# An antibody Fv against the helical face of an HPt domain

This site mixes greasy side chains with glutamates and aspartates, so a binder faces the problem of covering nonpolar surface without stripping water from charges it cannot compensate. The target is an HPt domain-containing protein from Bacteroidota, possibly just one domain of it.

Target sequence: MDELANNNNTPVPDISYLKEMVGDDKETIKEIILLFLEQAPLRMKALKESVQSDDHTKLKTISHSLITELTTVGILSVINDLKRINTASKDMDDLTETVDKIIKAINDGMQGLKTLI

Starting Fv: VH: DVQLQESGPSLVKPSQTLSLTCSVTGDIDKDNEWSWIRKFPGNRLEYMGYVRDKDRTVYNPSLKSRISITRDTSKNQYYLDLNSVTTEDTATYYCANRLPMYWGQGTLVTVSA VL: DIVLTQSPATLSVTPGNSVSLSCRASQSFQLLKHWYQQKSHESPRLLIKFASRLGSGIPSRFSGSGSGTDFTLSINSVETEDFGMYFCQQLNPRPLTFGGGTKLEIK

Computed backbone of the complex, before any changes:
């Protein structure tokens, strides 16, 4: 099985927005991607801990930050899920499942972003 | 390194067009992206916009009907035109790269009757 | 537009002491934050890029951090050349905006 064929099934985030904001400076794009890769595990950990502790104030703050950060690097599949958490996490029957979905999307996006640096 | 220098009039009358030139020297990446930023009296900074590859522009919406940023890559020059100025456009104008890391020295433009 | 609120507006400090300057965004935008120093009659100088990375040639007494809407510039052991204006900037979303500034002055 060809390793290149396997990579075709993992979506690479679309960094066109990032290029629009900072230009085609590849070193700057790399720096921003590296910063995201450094900080994203901390966000995922905090998000999971906030669910476990039923801390809706932290859920609102973390989801707000993640909407911006994921939009910047082009991880877009879970933006609406993050918006639901940001506005109404207390009312979600599927909060834990939704957070697990978000964490998976971030991890998958991180793998795709690593191929761009 | 990159060096930027603003040039143009220091006094412009209301309703006229303010036109400034940025001259860029040094180790420039091709199709580099350059911006205009202004500092009002009272130290408020406003990012006006930038020009990017293929002369595409991104403007601050507050200025979009009045602003034009263009370039002449053969001269390594970038231009600001701000139409229909008022006294509220009095500021120190800087050219800079888009991010910005490199700033010109700034040029004070006064809009006065 | 994103409003960046810097506080305090003026901060008086004795050289040798440490300070922290606050920048709060009206919406949460991590990663694309810069900090600038501007001394009288000079152009702004990039201190911190991307929330936490030191700009080229900037002394290590400067550092940046941020969480959610709150961003901080810290100066350990302020030196006399550090007095001046400090601005934060956000780069996402458009339009790019700056904070109103904090004036750091000698106590």
């Amino acid at each position: 099985m060809d390793e290149l064929a396997n990579n075709n099934n993992t979506p690479v985030p679309d960094i066109s927005y990032l290029k629009e904001m900072v230009g085609d400076d590849k070193e700057t794009i790399k720096e921003i991607i590296l910063l995201f890769l450094e900080q994203a595990p901390l966000r995922m950990k905090a998000l999971k801990e906030s669910v476990q502790s039923d801390d809706h104030t932290k859920l609102k703050t973390i989801s707000h930050s993640l909407i911006t950060e994921l939009t910047t690097v082009g991880i877009l599949s879970v933006i609406n899920d993050l918006k639901r958490i940001n506005t109404a996490s207390k009312d979600m029957d599927d909060l834990t499942e939704t957070v697990d979905k978000i964490i998976k999307a971030i991890n998958d996006g991180m793998q795709g972003l690593k191929t761009l640096i | 390194d990159v060096q930027l220098q603003e040039s143009g009039p220091s006094l412009v009358k209301p309703s006229q067009t303010l036109s400034l030139t940025c001259s860029v020297t040094g180790d420039i990446d091709k199709d580099n992206e350059w911006s205009w930023i202004r500092k009002f009296p009272g130290n408020r900074l406003e990012y006006m916009g930038y020009v990017r590859d293929k002369d595409r522009t991104v403007y601050n919406p507050s200025l979009k009907s009045r602003i034009s940023i263009t370039r002449d890559t053969s001269k390594n020059q970038y231009y600001l035109d701000l139409n229909s100025v008022t006294t509220e456009d009095t500021a120190t104008y800087y050219c800079a790269n888009r991010l910005p890391m490199y700033w010109g020295q700034g040029t004070l433009v006064t809009v006065s009757a | 537009d994103i409003v960046l609120t810097q506080s305090p507006a003026t901060l008086s400090v004795t050289p040798g002491n440490s300070v922290s300057l606050s920048c709060r965004a009206s919406q949460s935008f991590q990663l694309l934050k810069h900090w600038y120093q501007q001394k009288s009659h000079e152009s702004p100088r990039l201190l911190i890029k991307f929330a936490s990375r030191l700009g080229s040639g900037i002394p290590s007494r400067f550092s940046g951090s941020g969480s959610g809407t709150d961003f901080t510039l810290s100066i350990n052991s302020v030196e006399t050349e550090d007095f001046g204006m400090y601005f934060c900037q956000q780069l996402n979303p458009r339009p790019l905006t700056f904070g109103g500034g904090t004036k750091l002055e000698i106590k």

Every structure and binding effect here is predicted, and nothing is measured. Binder residues carry H: or L: for the heavy or light chain, and target residues have no prefix. Numbering is sequential along each chain. In each round a script makes swaps in the parent sequence, the best design so far.

## CDR-L1 and the surrounding loops

Round 1 combines H:R98G, L:F29V, L:L31F and L:N92F, and the predicted effect is neutral. Neither the starting Fv nor this variant of CDR-H3, L1 and L3 can be placed reliably on the target, so there are no contacts to compare. The parent sequence stays.

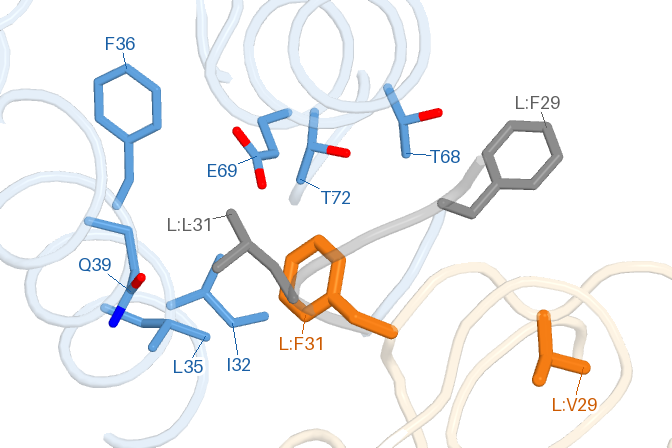
L:L31F and L:F29V near L35, F36 and E69, with old side chains gray, new ones orange and target residues blue. Each close-up shows one of several predicted models, with close polar atoms joined by dashes; only those that persist from model to model count as bonds in the text.

In round 2, H:R98M, L:N92F and L:P93S leave the prediction essentially unchanged. Both CDR3 loops gain a hydrophobic side chain, but the docking remains uncertain and nothing is kept.

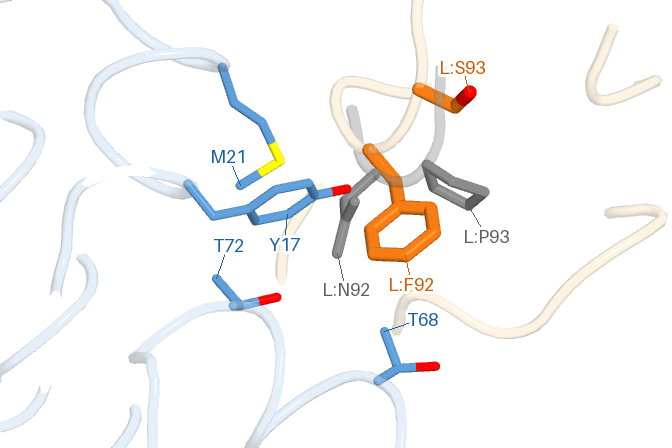
L:N92F and L:P93S with Y17, M21, T68 and T72.

Round 3, with H:R98G, L:Q30G and L:L31H, is disfavored by the calculation. The glycines could loosen CDR-H3 and L1, though without a dependable complex that is conjecture.

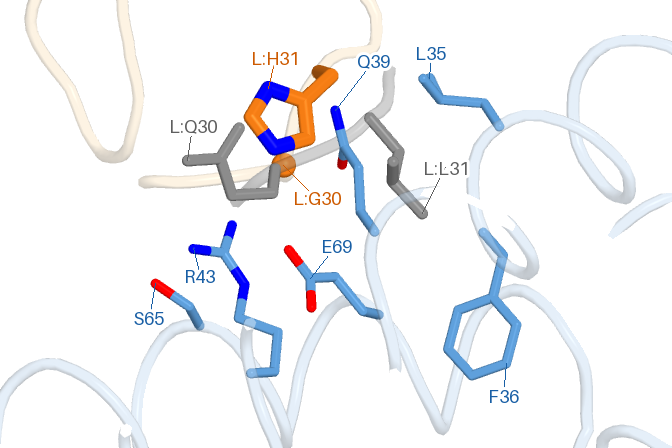
L:L31H and L:Q30G near L35, F36, Q39 and E69.

Round 4 tries H:D53G, L:L32Q and L:L96I in CDR-H2, L1 and L3, and the predicted effect is negative. Again there are no trustworthy contacts to explain it.

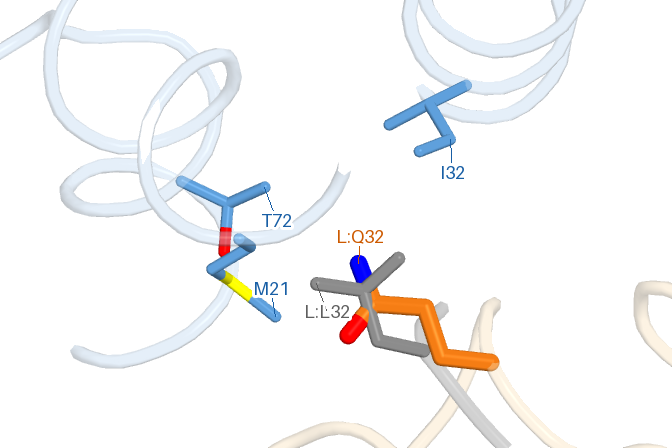
L:L32Q with M21, I32 and T72.

With H:E33L, L:L31Y and L:S52I in round 5, the modelled interface improves. A defined binding mode emerges. L:Y31 in CDR-L1 lies against L35, F36, Q39 and E69, a mixed patch suited to an aromatic ring with a polar tip. H:L33 in CDR-H1 covers V22 and G23, plausibly a better fit than glutamate beside an acidic loop. L:I52 in CDR-L2 makes no consistent contact. The credit cannot be divided, and all three swaps enter the parent sequence.

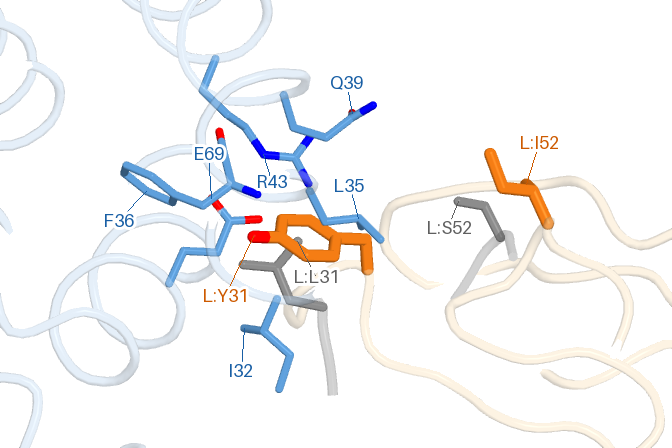
L:L31Y and L:S52I near L35, F36, Q39 and E69.

## The polar contacts and their neighbors

Round 6 brings L:S28E, L:L32I and L:K49R, and the calculation disfavors them. In the parent sequence, L:S28 hydrogen-bonds to H64 and S65, L:L32 rests on M21 and I32, and the framework residue L:K49 forms a salt bridge with E31. The variant no longer docks convincingly, and disturbing any of these could be responsible.

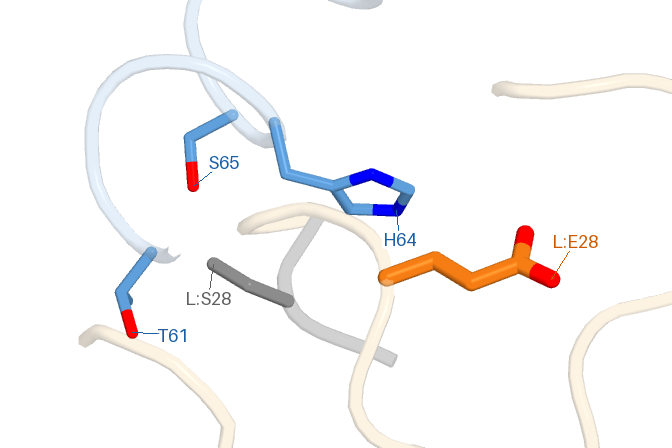
L:S28E laid onto the earlier design's pose, with T61, H64 and S65.

Round 7 tests H:R52L alone, with no appreciable predicted effect. This CDR-H2 position exchanges a hydrogen bond to the K19 backbone for packing against G23, apparently an even trade. The arginine stays.

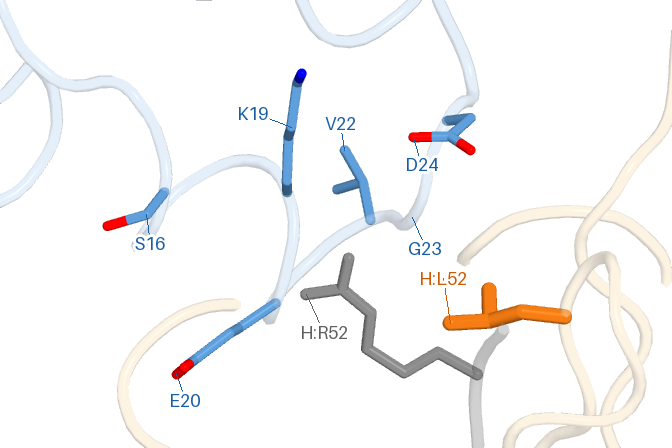
H:R52L near K19, E20, G23 and D24.

For L:F29D, L:L32I and L:R94Y in round 8, the predicted effect is negative. Beforehand, L:F29 has no stable partner and L:R94 only grazes Y17 and E20; afterward the whole placement is uncertain. Both rounds containing L:L32I lose ground, so a β-branched side chain may fit poorly against M21 and I32, but neither isolates it.

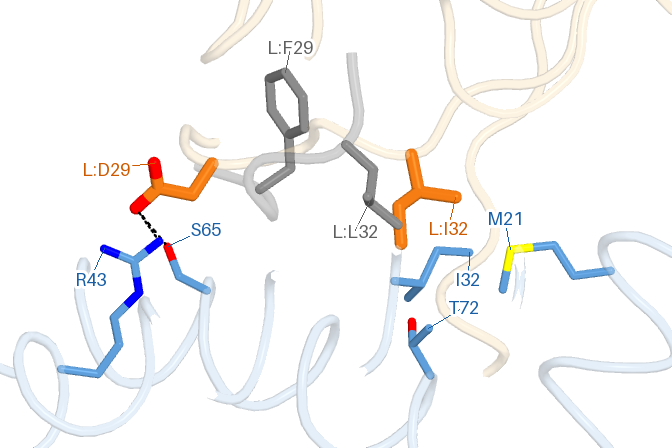
L:F29D and L:L32I near M21, I32, R43 and S65.

Round 9 makes the single swap L:R53Y, and the modelled interface deteriorates. The CDR-L2 arginine bridges E31 and E38, two turns apart on a helix. Tyrosine cannot balance those charges, which probably explains why the variant has no well-defined binding mode.

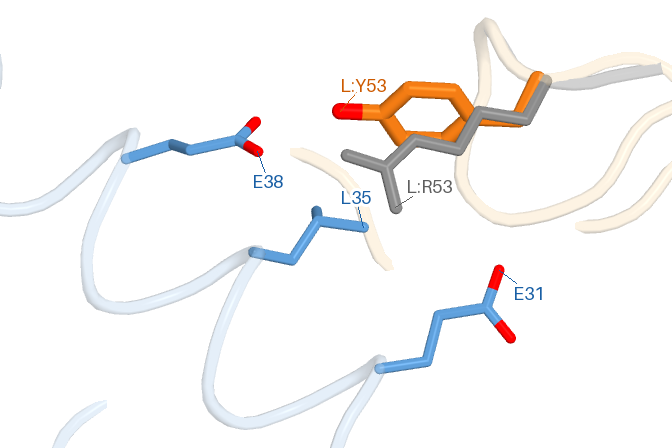
L:R53Y laid onto the earlier design's pose, with E31, L35 and E38.

## Where CDR-L3 and CDR-L1 meet the helices

Round 10 combines H:R98G, L:Q30G, L:Y31K and L:N92F, a set the calculation disfavors. L:Q30 has no lasting contact here, but the other swaps remove the H:R98 salt bridge to D25, the L:Y31 ring, and the L:N92 hydrogen bonds to Y17 and T72. No reliable complex remains, and no single swap can be blamed.

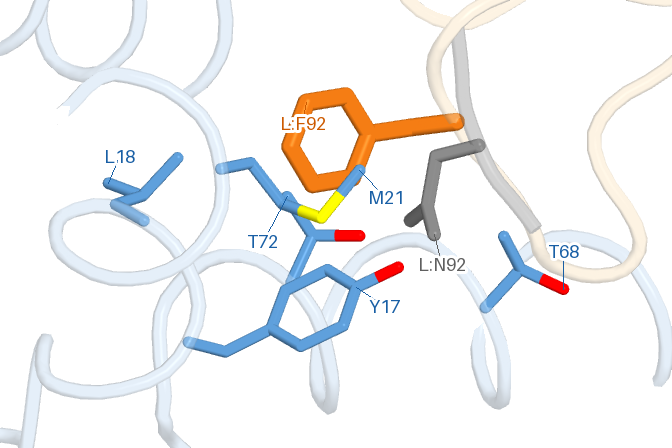
L:N92F near Y17, L18, M21 and T72.

Round 11 introduces H:L33I, L:L91F, L:N92F and L:L96Q, and the predicted effect is positive. L:F92 gives up the asparagine's hydrogen bonds to lie against Y17 and M21, natural partners for an aromatic ring. H:I33 keeps V22 but releases G23. L:F91 loses the leucine's faint contact with M21, and L:Q96, like its predecessor, has no regular partner.

Elsewhere, H:R98 gains a salt bridge to E27 and L:I52 reaches L35, while L:S28 loses S65 and L:L32 loses I32. The new ring packing is a tempting explanation, but L:N92F also appears in neutral and disfavored sets. All four swaps go forward together.

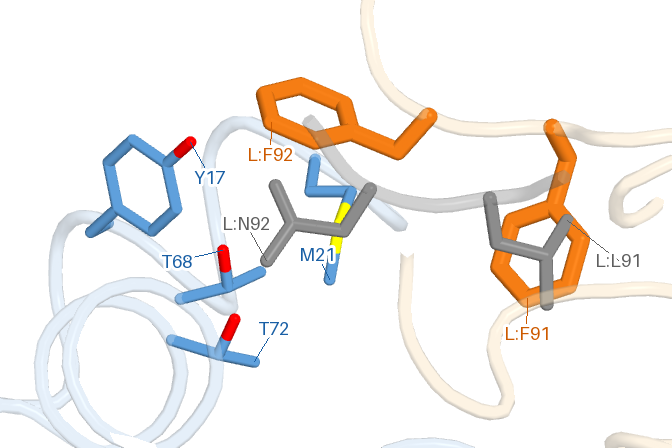
L:N92F and L:L91F with Y17, M21, T68 and T72.

In round 12, L:Q30G alone is strongly favored by the calculation. In the current parent sequence the glutamine presses against T68 and E69, whereas glycine only brushes T68. L:F29 also loses its packing against T68, while H:R98 settles onto D25. Local contacts do not explain so large a gain; perhaps glycine relieves crowding or permits a backbone shape that seats the Fv better. In rounds 3 and 10, the other swaps or the different background presumably mask this benefit. The swap is kept.

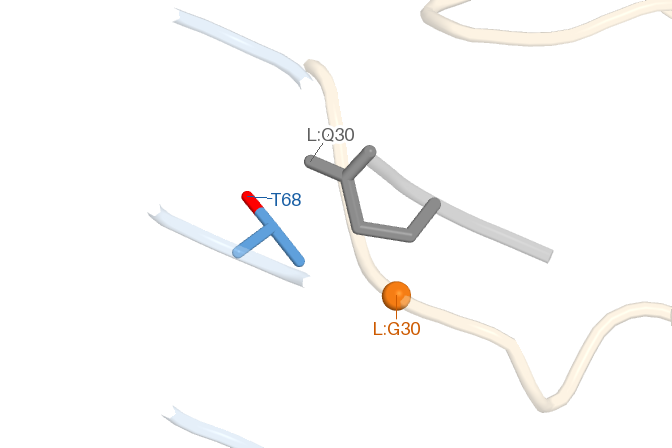
L:Q30G beside T68, with the old binder laid onto the new pose.

## The heavy-chain loops and CDR-L2

With H:R52K, H:L99M and L:I52M in round 13, the modelled interface deteriorates sharply. H:K52 leans on E20, where arginine only skims K19, E20, G23 and D24. H:M99 keeps a marginal contact with T28 and adds another with V22. L:M52 trades packing on L35 for glancing contact with L35 and Q39. That loosening may contribute, but these modest shifts hardly account for the size of the loss.

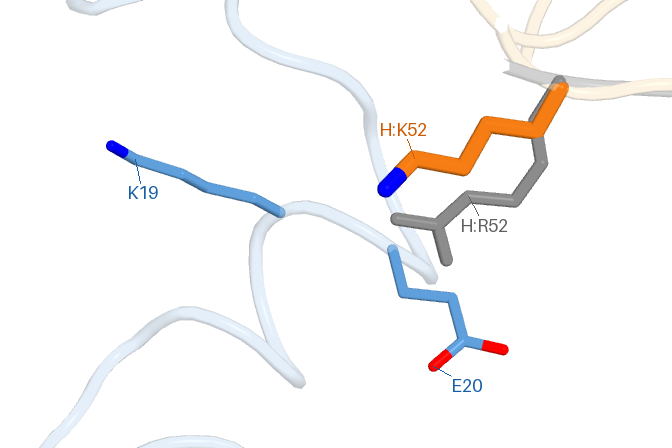
H:R52K with K19 and E20, the old binder laid onto the new pose.

Round 14 tests H:V58F in CDR-H2, and the predicted effect is negative. Neither side chain consistently reaches the target, so the cause is probably indirect. H:L99 picks up V22 and L:I52 picks up Q39, but H:R98 loses its packing against D25, suggesting that the larger ring shifts how the loops sit.

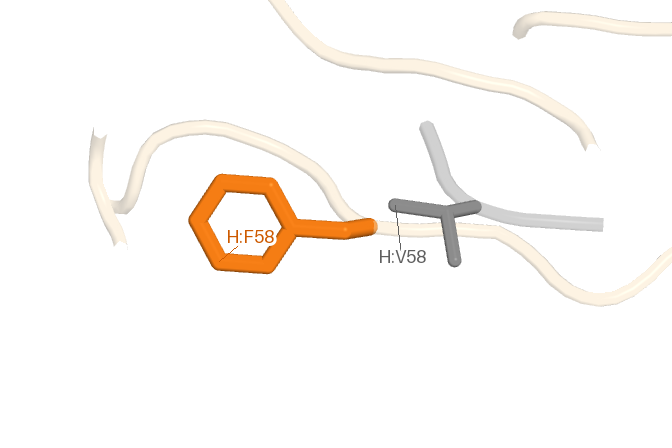
H:V58F, with no target residue close enough to be drawn.

Round 15 makes H:I33W, L:F29N, L:G30M and L:F50I, and is heavily disfavored by the calculation. The Fv can no longer be placed with confidence. The swaps remove the L:F50 ring spanning T28, E31, I32 and L35, put a bulky tryptophan where isoleucine meets V22, and alter both CDR-L1 residues skirting T68. Lost packing and added crowding are both plausible causes.

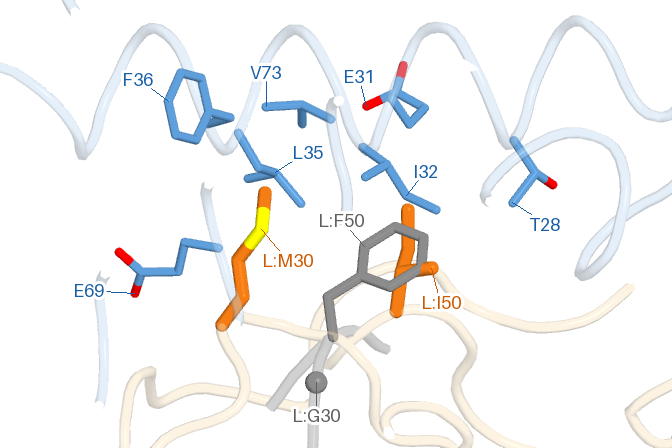
L:F50I and L:G30M near T28, E31, I32, L35 and E69.

For H:I33V, H:R98T, H:L99I and L:R53Y in round 16, the predicted effect is strongly negative. H:T98 rests on V22 but forfeits the salt bridges to D25 and E27 and a hydrogen bond to T28. L:Y53 lies on L35 and replaces the E38 salt bridge with a hydrogen bond. The shorter H:V33 only skims M21, V22 and G23, while L:L32 loses M21 and L:F50 loses E31. New packing, by H:I99 on T28 and L:F91 on M21 and V22, does not compensate. The lost charge pairs are a likely cause, consistent with round 9.

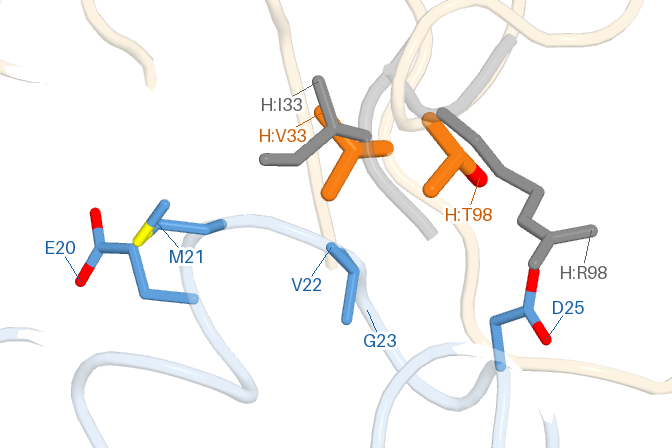
H:R98T and H:I33V near M21, V22, G23 and D25, the old binder laid onto the new pose.

Round 17 tries H:D31T in CDR-H1, and the modelled interface deteriorates. The aspartate sits near the like-charged D24, and threonine removes that apparent repulsion without finding a partner. The contacts do not explain the loss.

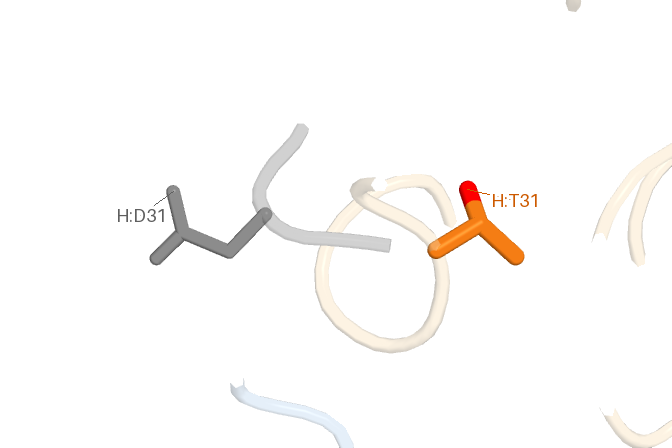
H:D31T, the old binder laid onto the new pose, with no target residue close enough to be drawn.

## The interface as a whole

The best design comes from round 12 and carries H:E33I, L:Q30G, L:L31Y, L:S52I, L:L91F, L:N92F and L:L96Q. The calculation greatly favors it over the start, although its predicted interface is only moderately certain.

Final Fv: VH: DVQLQESGPSLVKPSQTLSLTCSVTGDIDKDNIWSWIRKFPGNRLEYMGYVRDKDRTVYNPSLKSRISITRDTSKNQYYLDLNSVTTEDTATYYCANRLPMYWGQGTLVTVSA VL: DIVLTQSPATLSVTPGNSVSLSCRASQSFGYLKHWYQQKSHESPRLLIKFAIRLGSGIPSRFSGSGSGTDFTLSINSVETEDFGMYFCQQFFPRPQTFGGGTKLEIK

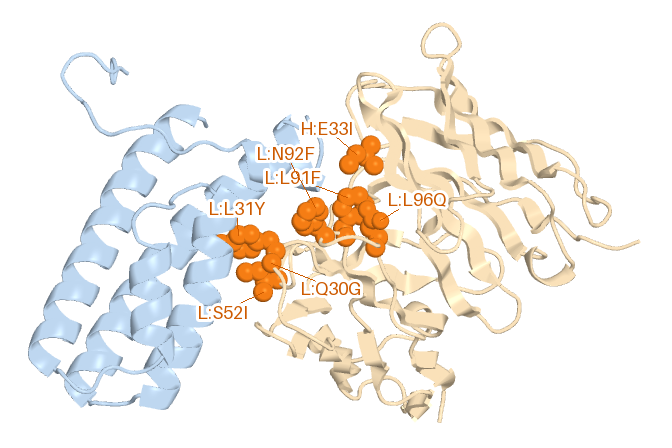
The whole final complex, with the target pale blue, the binder pale orange and side chains that differ from the start as orange spheres.

The predictions favor aromatic and aliphatic cover for the nonpolar surface: L:Y31 and L:F50 over I32 and L35, L:I52 on L35, L:F92 against Y17 and M21, L:L32 on M21 and V22, and H:I33 on V22. Around that they favor basic side chains, pairing H:R98 with D25 and E27, L:K49 with E31, L:R53 with E38, and L:R94 with E20. Single swaps support L:R53 and, most strongly, the glycine L:G30; the other assignments rest on contacts and grouped swaps.

They argue against neutralizing those basic residues, adding bulk at L:G30 or H:V58, and assuming that an awkward-looking charge such as H:D31 is dispensable.